Designing a minibinder against a Streptomyces HNH endonuclease

Our target was an HNH endonuclease family protein from Streptomyces, possibly a single domain of it. Its site combined a largely helical surface, a short strand and neighboring loops, with hydrophobic patches set among charged side chains.

Target sequence: MTQDGQCRATVGSWRSAYDGAVLDAASKVDIDHVVPLKEAWRSGASQWTTADRRAFANDLAHSQLIAVSAHSNRAKSDRDPSDWQPDLASYRCTYARAWISVKHAYALTTDEEERAALTGMLATCA

Starting binder sequence: SEKFRKLGKSPMSGEDVELLKEWYEAEMKDLLKELKSSKDEEYRKMLIALLQKFNDDFRKFLKDV

The predicted pose of the binder on its target:
Amino acid sequence: MTQDGQCRATVGSWRSAYDGAVLDAASKVDIDHVVPLKEAWRSGASQWTTADRRAFANDLAHSQLIAVSAHSNRAKSDRDPSDWQPDLASYRCTYARAWISVKHAYALTTDEEERAALTGMLATCA
Amino acid sequence: SEKFRKLGKSPMSGEDVELLKEWYEAEMKDLLKELKSSKDEEYRKMLIALLQKFNDDFRKFLKDV
């Protein structure tokens, strides 16, 4: 309900976490898997049950699904942190934490370049 | 503290490619079913956006194979 005491639809806008863009139409908003499905597949999801794969792909609880600009989502694609990081430097700490949280929650593996990039981004957290 | 596994990543075989296609397709199919049964406008918008994400990722994956 709004401050005027009436229940009505509130016009919303979206701030893209990856590039800071303000999105004023739903057609401009993508939902991104922070850890892409192909990345998960290569990191252990090939061994999961169908139910586990469903949970990963639709997980609202572990910061896996976020609203972003279509531009930044296409730039990120299926890349890991060693190949792509958010343009918005102030989001890199949060992005690294989200990536680690998802991989930890789903017992996914990492490689050395990925870990080095994550370490660099985590250095911005404090 | 490090809380993730350090075992590296697997290359994609031809069978892996086909199984990953099946994963994308299953998720898109399930989202379409949910969209057909849903009446809440905001939930429907979220489902459409998620379906678009799967479709875009699937198309890119097919180009790369």
């Amino acid at each position: 309900m709004t401050q005027d005491g009436q229940c009505r639809a509130t016009v919303g806008s979206w701030r893209s976490a990856y590039d800071g863009a303000v999105l004023d139409a739903a057609s401009k908003v993508d939902i991104d898997h922070v850890v892409p499905l192909k990345e998960a597949w290569r990191s252990g999801a090939s061994q999961w049950t169908t139910a586990d794969r469903r949970a990963f792909a639709n997980d609202l609880a572990h910061s896996q699904l976020i609203a972003v600009s279509a531009h930044s989502n296409r730039a990120k694609s299926d890349r890991d942190p060693s190949d792509w990081q958010p343009d918005l430097a102030s989001y890199r700490c949060t992005y690294a934490r989200a990536w680690i949280s998802v991989k930890h929650a789903y017992a996914l593996t990492t490689d050395e370049e990925e870990r080095a990039a994550l370490t660099g981004m985590l250095a911005t957290c404090a | 503290s490090e809380k993730f596994r350090k075992l590296g990543k697997s290359p994609m075989s031809g069978e892996d490619v086909e199984l990953l296609k099946e994963w994308y397709e299953a998720e898109m199919k399930d989202l379409l079913k949910e969209l057909k049964s849903s009446k809440d406008e905001e939930y429907r918008k979220m489902l459409i956006a998620l379906l678009q994400k799967f479709n875009d990722d699937f198309r890119k994956f097919l180009k790369d194979v």

The 65-residue binder laid an N-terminal loop along target residues 107 to 111, its first helix across target L37 and W41, and its second beside the target strand running from D30 to H33. All structures and binding effects here were computed, and none was tested by experiment. In each trial, a script made one or two replacements in the best design so far, the incumbent.

Trial 1. We began with E27Q/L50F. Binder E27 lay against target R54 and A57 and hydrogen-bonded to N58, while binder L50 only grazed target I31, H33, N58 and L65. With E27Q/L50F, the binder's predicted hold on the target loosened. No reliable pose emerged, and neither replacement could be blamed separately. The starting design remained the incumbent.

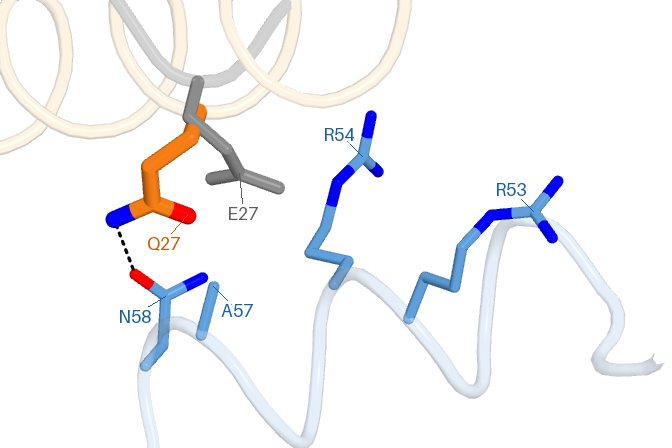
E27Q beside target R53, R54, A57 and N58, with the old side chain gray, the new one orange and target residues blue. Each close-up shows one of several predicted models, with close polar atoms joined by dashes; the discussion ignores those that don't recur across predictions.

Trial 2. Next came G8T, in the binder's loop, where the glycine backbone hydrogen-bonded to target T109 and T110. Engineered into the incumbent, G8T was predicted to loosen binding, and it was dropped. The model could not place this variant with confidence. A branched side chain may have hindered the close approach or backbone shape that glycine allowed.

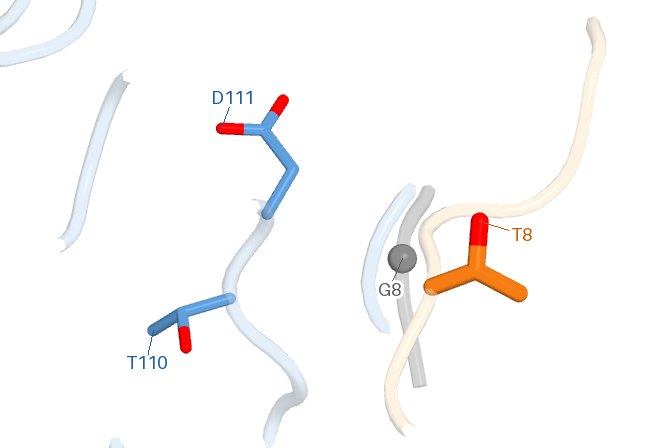
G8T with target T110 and D111.

Trial 3. L50R replaced the binder leucine that skimmed target I31, H33, N58 and L65. The change greatly increased computed affinity, and this design became the incumbent. The arginine rested against target I31 and N58 and hydrogen-bonded to N58 and the backbone of A57. Nearby, binder A49 and Q52 gained hydrogen bonds to the backbone of target I31 and V29. Arginine probably suited the spot because its long stem could cover nonpolar surface while its tip reached acceptors that leucine could not use.

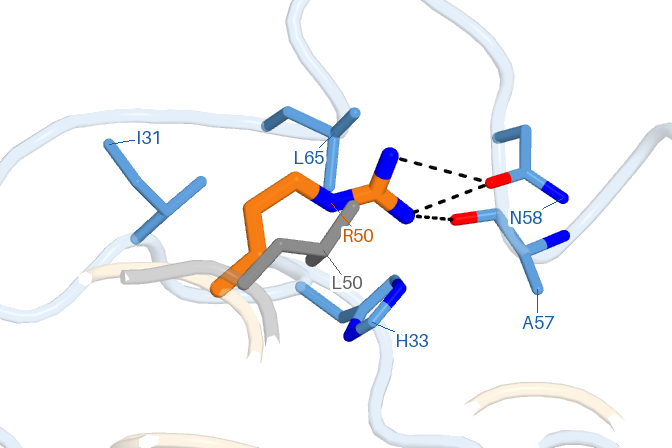
L50R among target I31, H33, A57, N58 and L65.

Trial 4. F4Y added a hydroxyl to a binder loop residue that, in the new incumbent, had no stable contact with the target. F4Y left predicted binding about the same and was not kept. The tyrosine found no lasting partner either, so its hydroxyl apparently had little to offer.

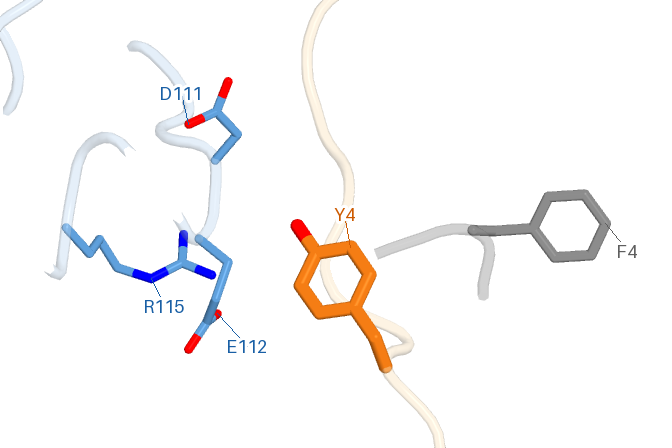
F4Y near target D111, E112 and R115, with the old binder superimposed on the new pose.

Trial 5. F61R altered the binder's second helix, where the phenylalanine just brushed target K38. With F61R, the modeled grip slackened, and the incumbent stayed. The arginine made no consistent contact, and the hydrogen bonds from binder A49 and Q52 disappeared, although binder F4 regained contacts. Perhaps the phenylalanine had helped seat the helix, or a positive charge was unwelcome near target K38.

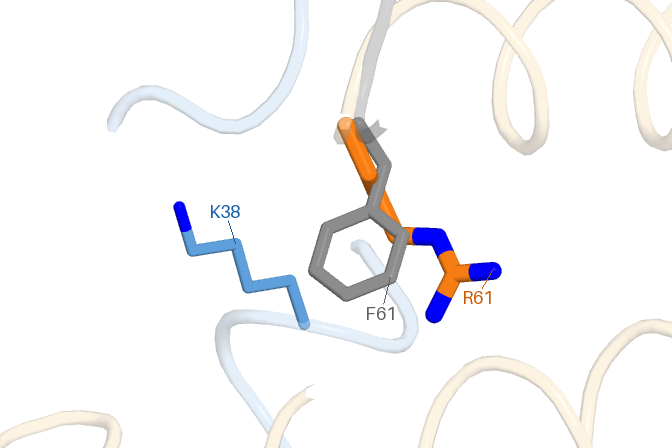
F61R beside target K38.

Trial 6. M12R/L19P changed two binder residues that lay against target W41, with M12 also touching R42. Introduced into the incumbent, the pair was predicted to loosen binding and was set aside. P19 still met the tryptophan, but R12 had no steady partner, and the binder's loop lost bonds to target R42, T109 and D111. Either an arginine near target R42 or a proline within a helix could have been responsible.

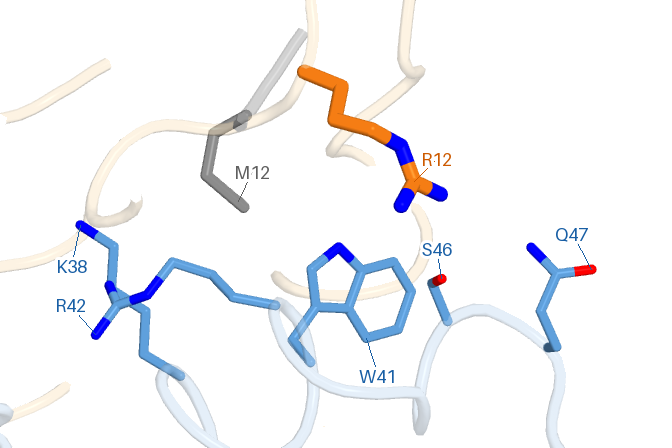
M12R with target K38, W41, R42, S46 and Q47.

Trial 7. W23M replaced a binder tryptophan nestled among target L37, W41, A45, R53 and F56. The change sharply decreased predicted affinity and was discarded. No dependable pose was found. Methionine is hydrophobic too, but it probably could not fill this pocket as a broad, rigid ring did.

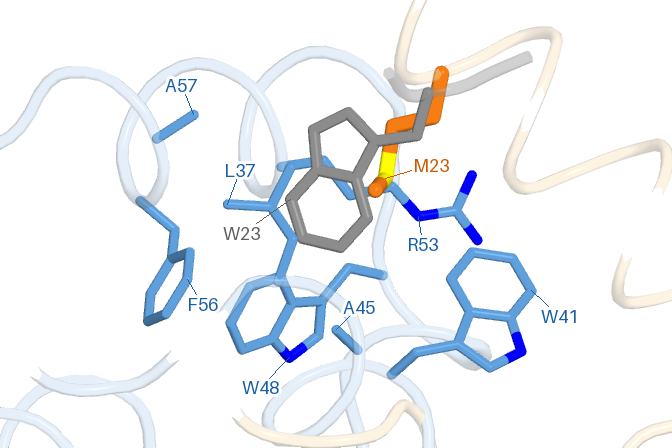
W23M, with the variant superimposed on the earlier pose, among target L37, W41, A45, W48, R53, F56 and A57.

Trial 8. R50A shortened the binder arginine that touched target I31 and hydrogen-bonded to A57 and N58. R50A greatly weakened modeled binding, so the arginine stayed. The variant had no convincing placement. Together with trial 3, this suggested that the position rewarded reach and hydrogen-bond donors, which neither alanine nor leucine supplied as arginine did.

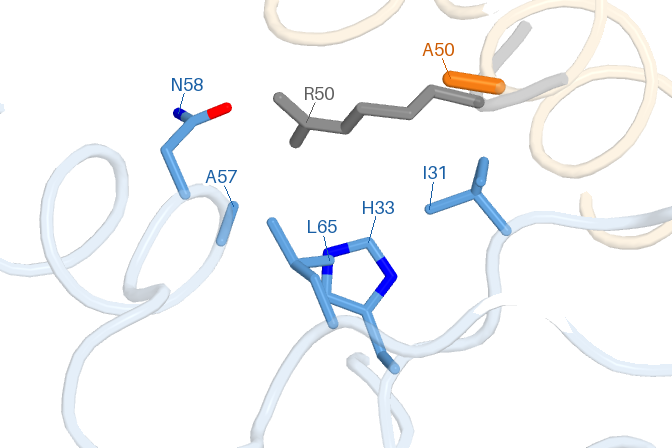
R50A with target I31, H33, A57, N58 and L65.

Trial 9. Y24W enlarged the binder ring that leaned on target L37. With Y24W, the predicted hold became much looser, and the incumbent stood. The pose was too uncertain to interpret, but the double ring may have been too bulky for the space beside that leucine.

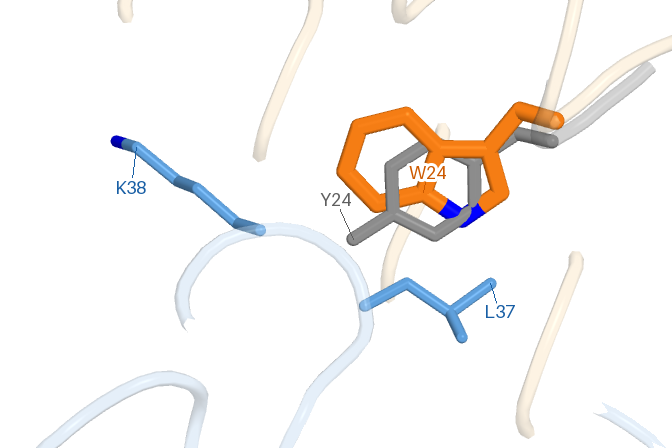
Y24W next to target L37 and K38.

Trial 10. M12Y/A49F introduced two aromatic rings. Binder M12 touched target W41 and R42, while binder A49 sat against target D30 and I31, bonded backbone to backbone with the latter. Built into the incumbent, the pair was predicted to loosen binding severely and was rejected. No trustworthy complex resulted. Crowding at the target strand was plausible, but could not be separated from the loss of the methionine.

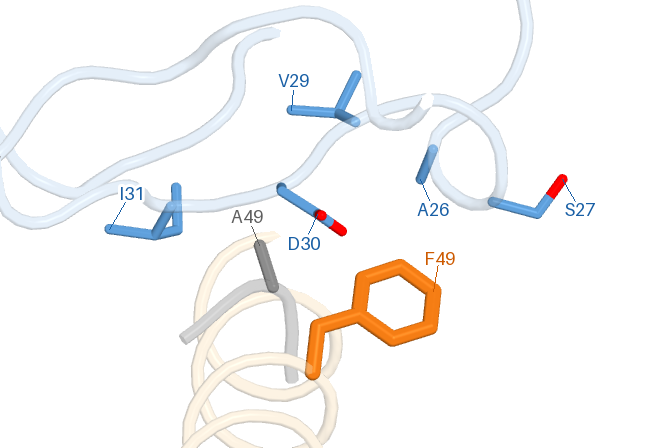
A49F facing target A26, S27, V29, D30 and I31.

Trial 11. In L7N/E27V, binder L7 had no regular target contact, whereas binder E27 formed a salt bridge with target R54, touched A57 and hydrogen-bonded to N58. The double change increased computed affinity and gave us a new incumbent. N7 lightly met target D111, and V27 kept only the contact with A57. Binder W23 gained contact with target A40 and a hydrogen bond to the R53 backbone, and binder K53 bonded to the backbone of target S77, while binder A49 and Q52 lost their hydrogen bonds. The helices may have settled into a better fit, though neither replacement could claim the credit alone.

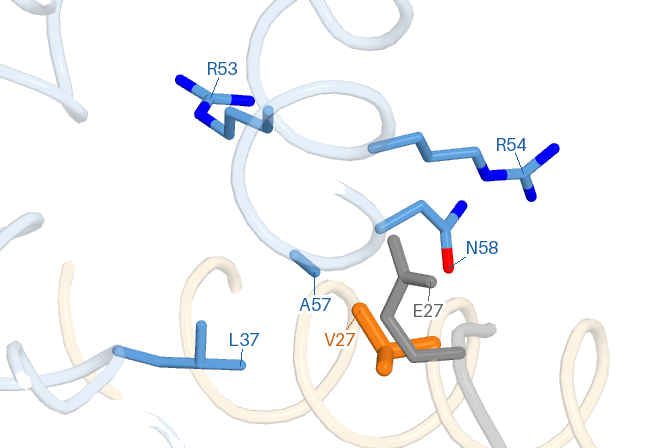
E27V with target L37, R53, R54, A57 and N58.

Trial 12. K9P/A26E came next. Binder K9 formed salt bridges with target E39, D80, D111 and E114, while binder A26 scarcely reached target R54. K9P/A26E weakened predicted binding and was not retained. E26 gained a salt bridge to target R54, but P9 held no stable contact, and binder S10 and M12 each lost an interaction with target R42. One new charge pair probably could not repay the loss of a lysine in an acidic cluster, although the replacements were not tried separately.

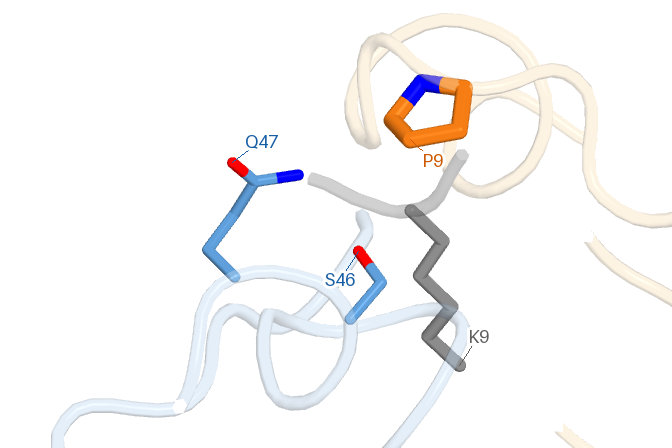
K9P near target S46 and Q47, with the old binder superimposed on the new pose.

Trial 13. Y24F removed the hydroxyl from the binder ring resting on target L37. With Y24F, the modeled hold tightened, and this variant took over as incumbent. The ring still met L37, and binder F54 regained contact with target A57. The contacts did not fully explain the gain, but alongside Y24W it suggested a preference for a compact, wholly nonpolar ring.

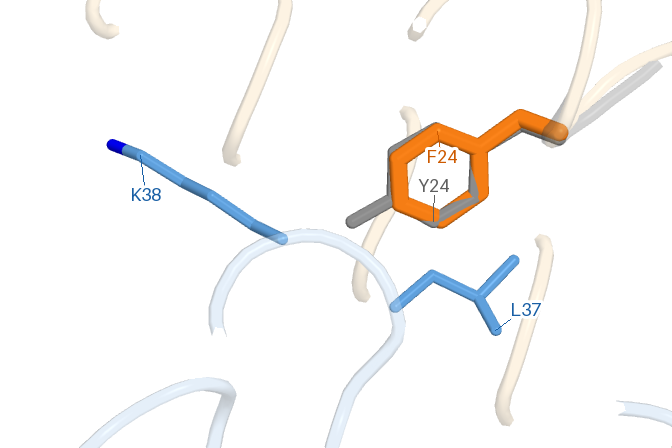
Y24F beside target L37 and K38.

Trial 14. K53T replaced a binder lysine that formed a salt bridge with target D32 and hydrogen-bonded to the S77 backbone, despite lying near the positive K76. Engineered into the incumbent, K53T was predicted to loosen binding greatly and was dropped. The threonine touched target D30 and I31 and bonded to the I31 backbone, but the lysine's bonds were gone, as was a salt bridge from binder K60 to target D78. A short, neutral side chain apparently could not stand in for a long, positive one.

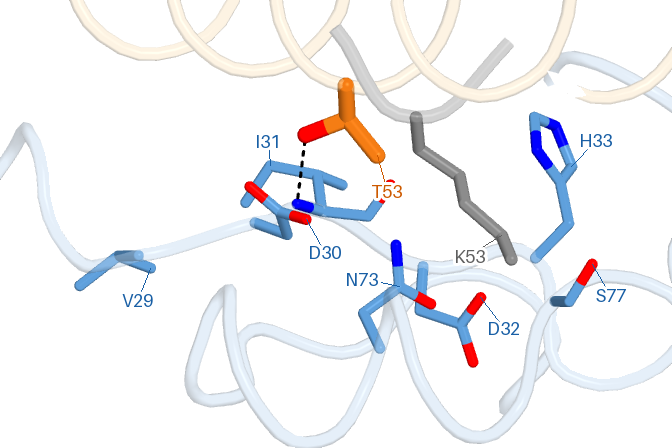
K53T with target V29, D30, I31, D32, H33, N73 and S77.

Trial 15. K6R exchanged one positive side chain for another where the binder's loop touched target R115. The change did not appreciably alter predicted affinity, and the lysine stayed. The arginine made no persistent contact, suggesting that the original one had contributed little.

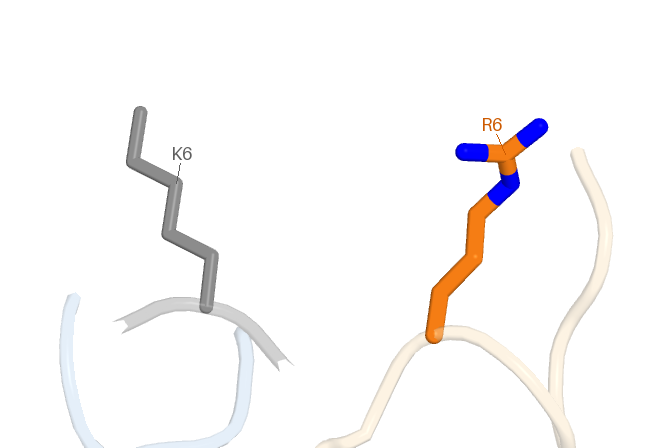
K6R, with the old binder superimposed on the new pose and no target residue close enough to draw.

Trial 16. K53E reversed the charge on the binder residue paired with target D32 and the S77 backbone. K53E greatly weakened computed binding and was rejected. The model settled on no credible pose. Glutamate would be expected to repel D32, and, like threonine, it lacked the positive charge that this position seemed to need.

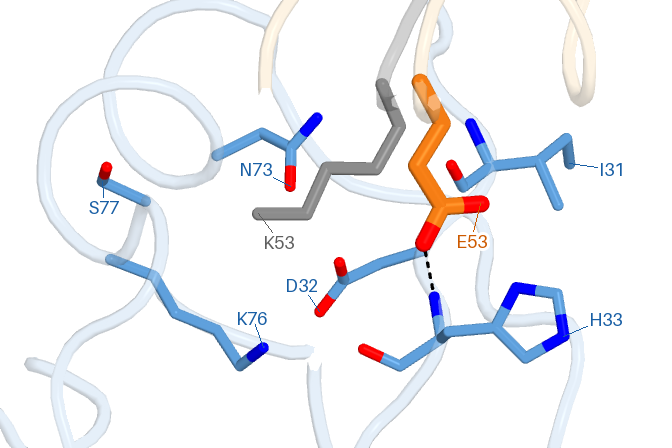
K53E among target I31, D32, H33, N73, K76 and S77.

Trial 17. F4Y/R5K altered the binder's loop. Binder F4 now lay against target I100, R115 and L118, while binder R5 ran along target A107, L108 and T109 and hydrogen-bonded through the backbone to T110. With F4Y/R5K, the predicted hold was essentially unchanged, and the incumbent remained. Y4 only skimmed target R115, and K5 only E112 and R115. That so much contact could go at little cost suggested that this end of the loop was loosely placed.

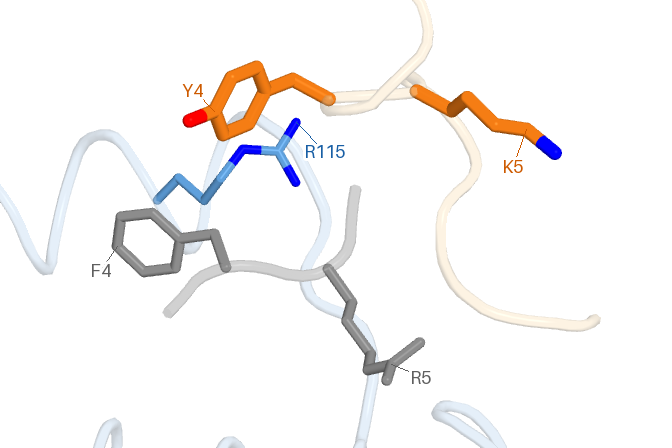
F4Y/R5K near target R115, with the old binder superimposed on the new pose.

The best design overall came from trial 13 and carried L7N/Y24F/E27V/L50R. It was predicted to bind far better than the start, with a confidently modeled interface.

Final binder sequence: SEKFRKNGKSPMSGEDVELLKEWFEAVMKDLLKELKSSKDEEYRKMLIARLQKFNDDFRKFLKDV

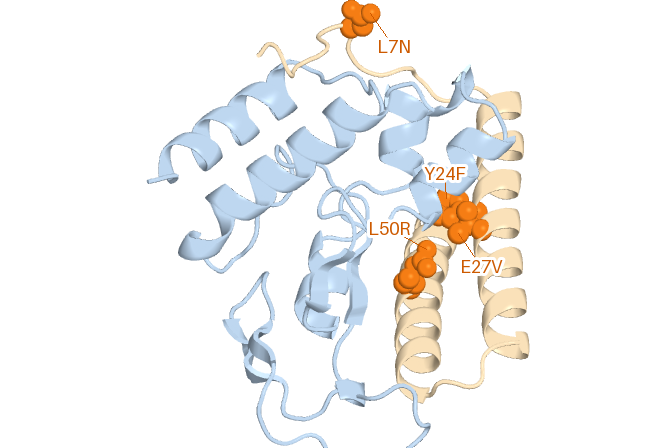
The final complex, with the target pale blue, the binder pale orange and the side chains that differ from the start as orange spheres.

So what did this target want? The predictions favored a hydrophobic center, with tryptophan at binder position 23 filling the pocket around target L37, W41 and F56, and phenylalanine at 24 against L37. Beside it they favored two long, positive binder side chains: R50, donating hydrogen bonds to target N58 and the A57 backbone, and K53, pairing with target D32. They also favored keeping binder G8 and F61, while binder positions 4 to 6 tolerated conservative replacements.

On the weaker evidence of paired replacements, the predictions favored binder K9 in the target's acidic cluster, M12 and L19 against target W41, a small residue at 49, and N7 together with V27. The things to avoid, by these models, were shrinking binder W23 or R50, enlarging the ring at 24, adding a branched side chain at 8, putting arginine at 61, and removing or reversing the positive charge at 53.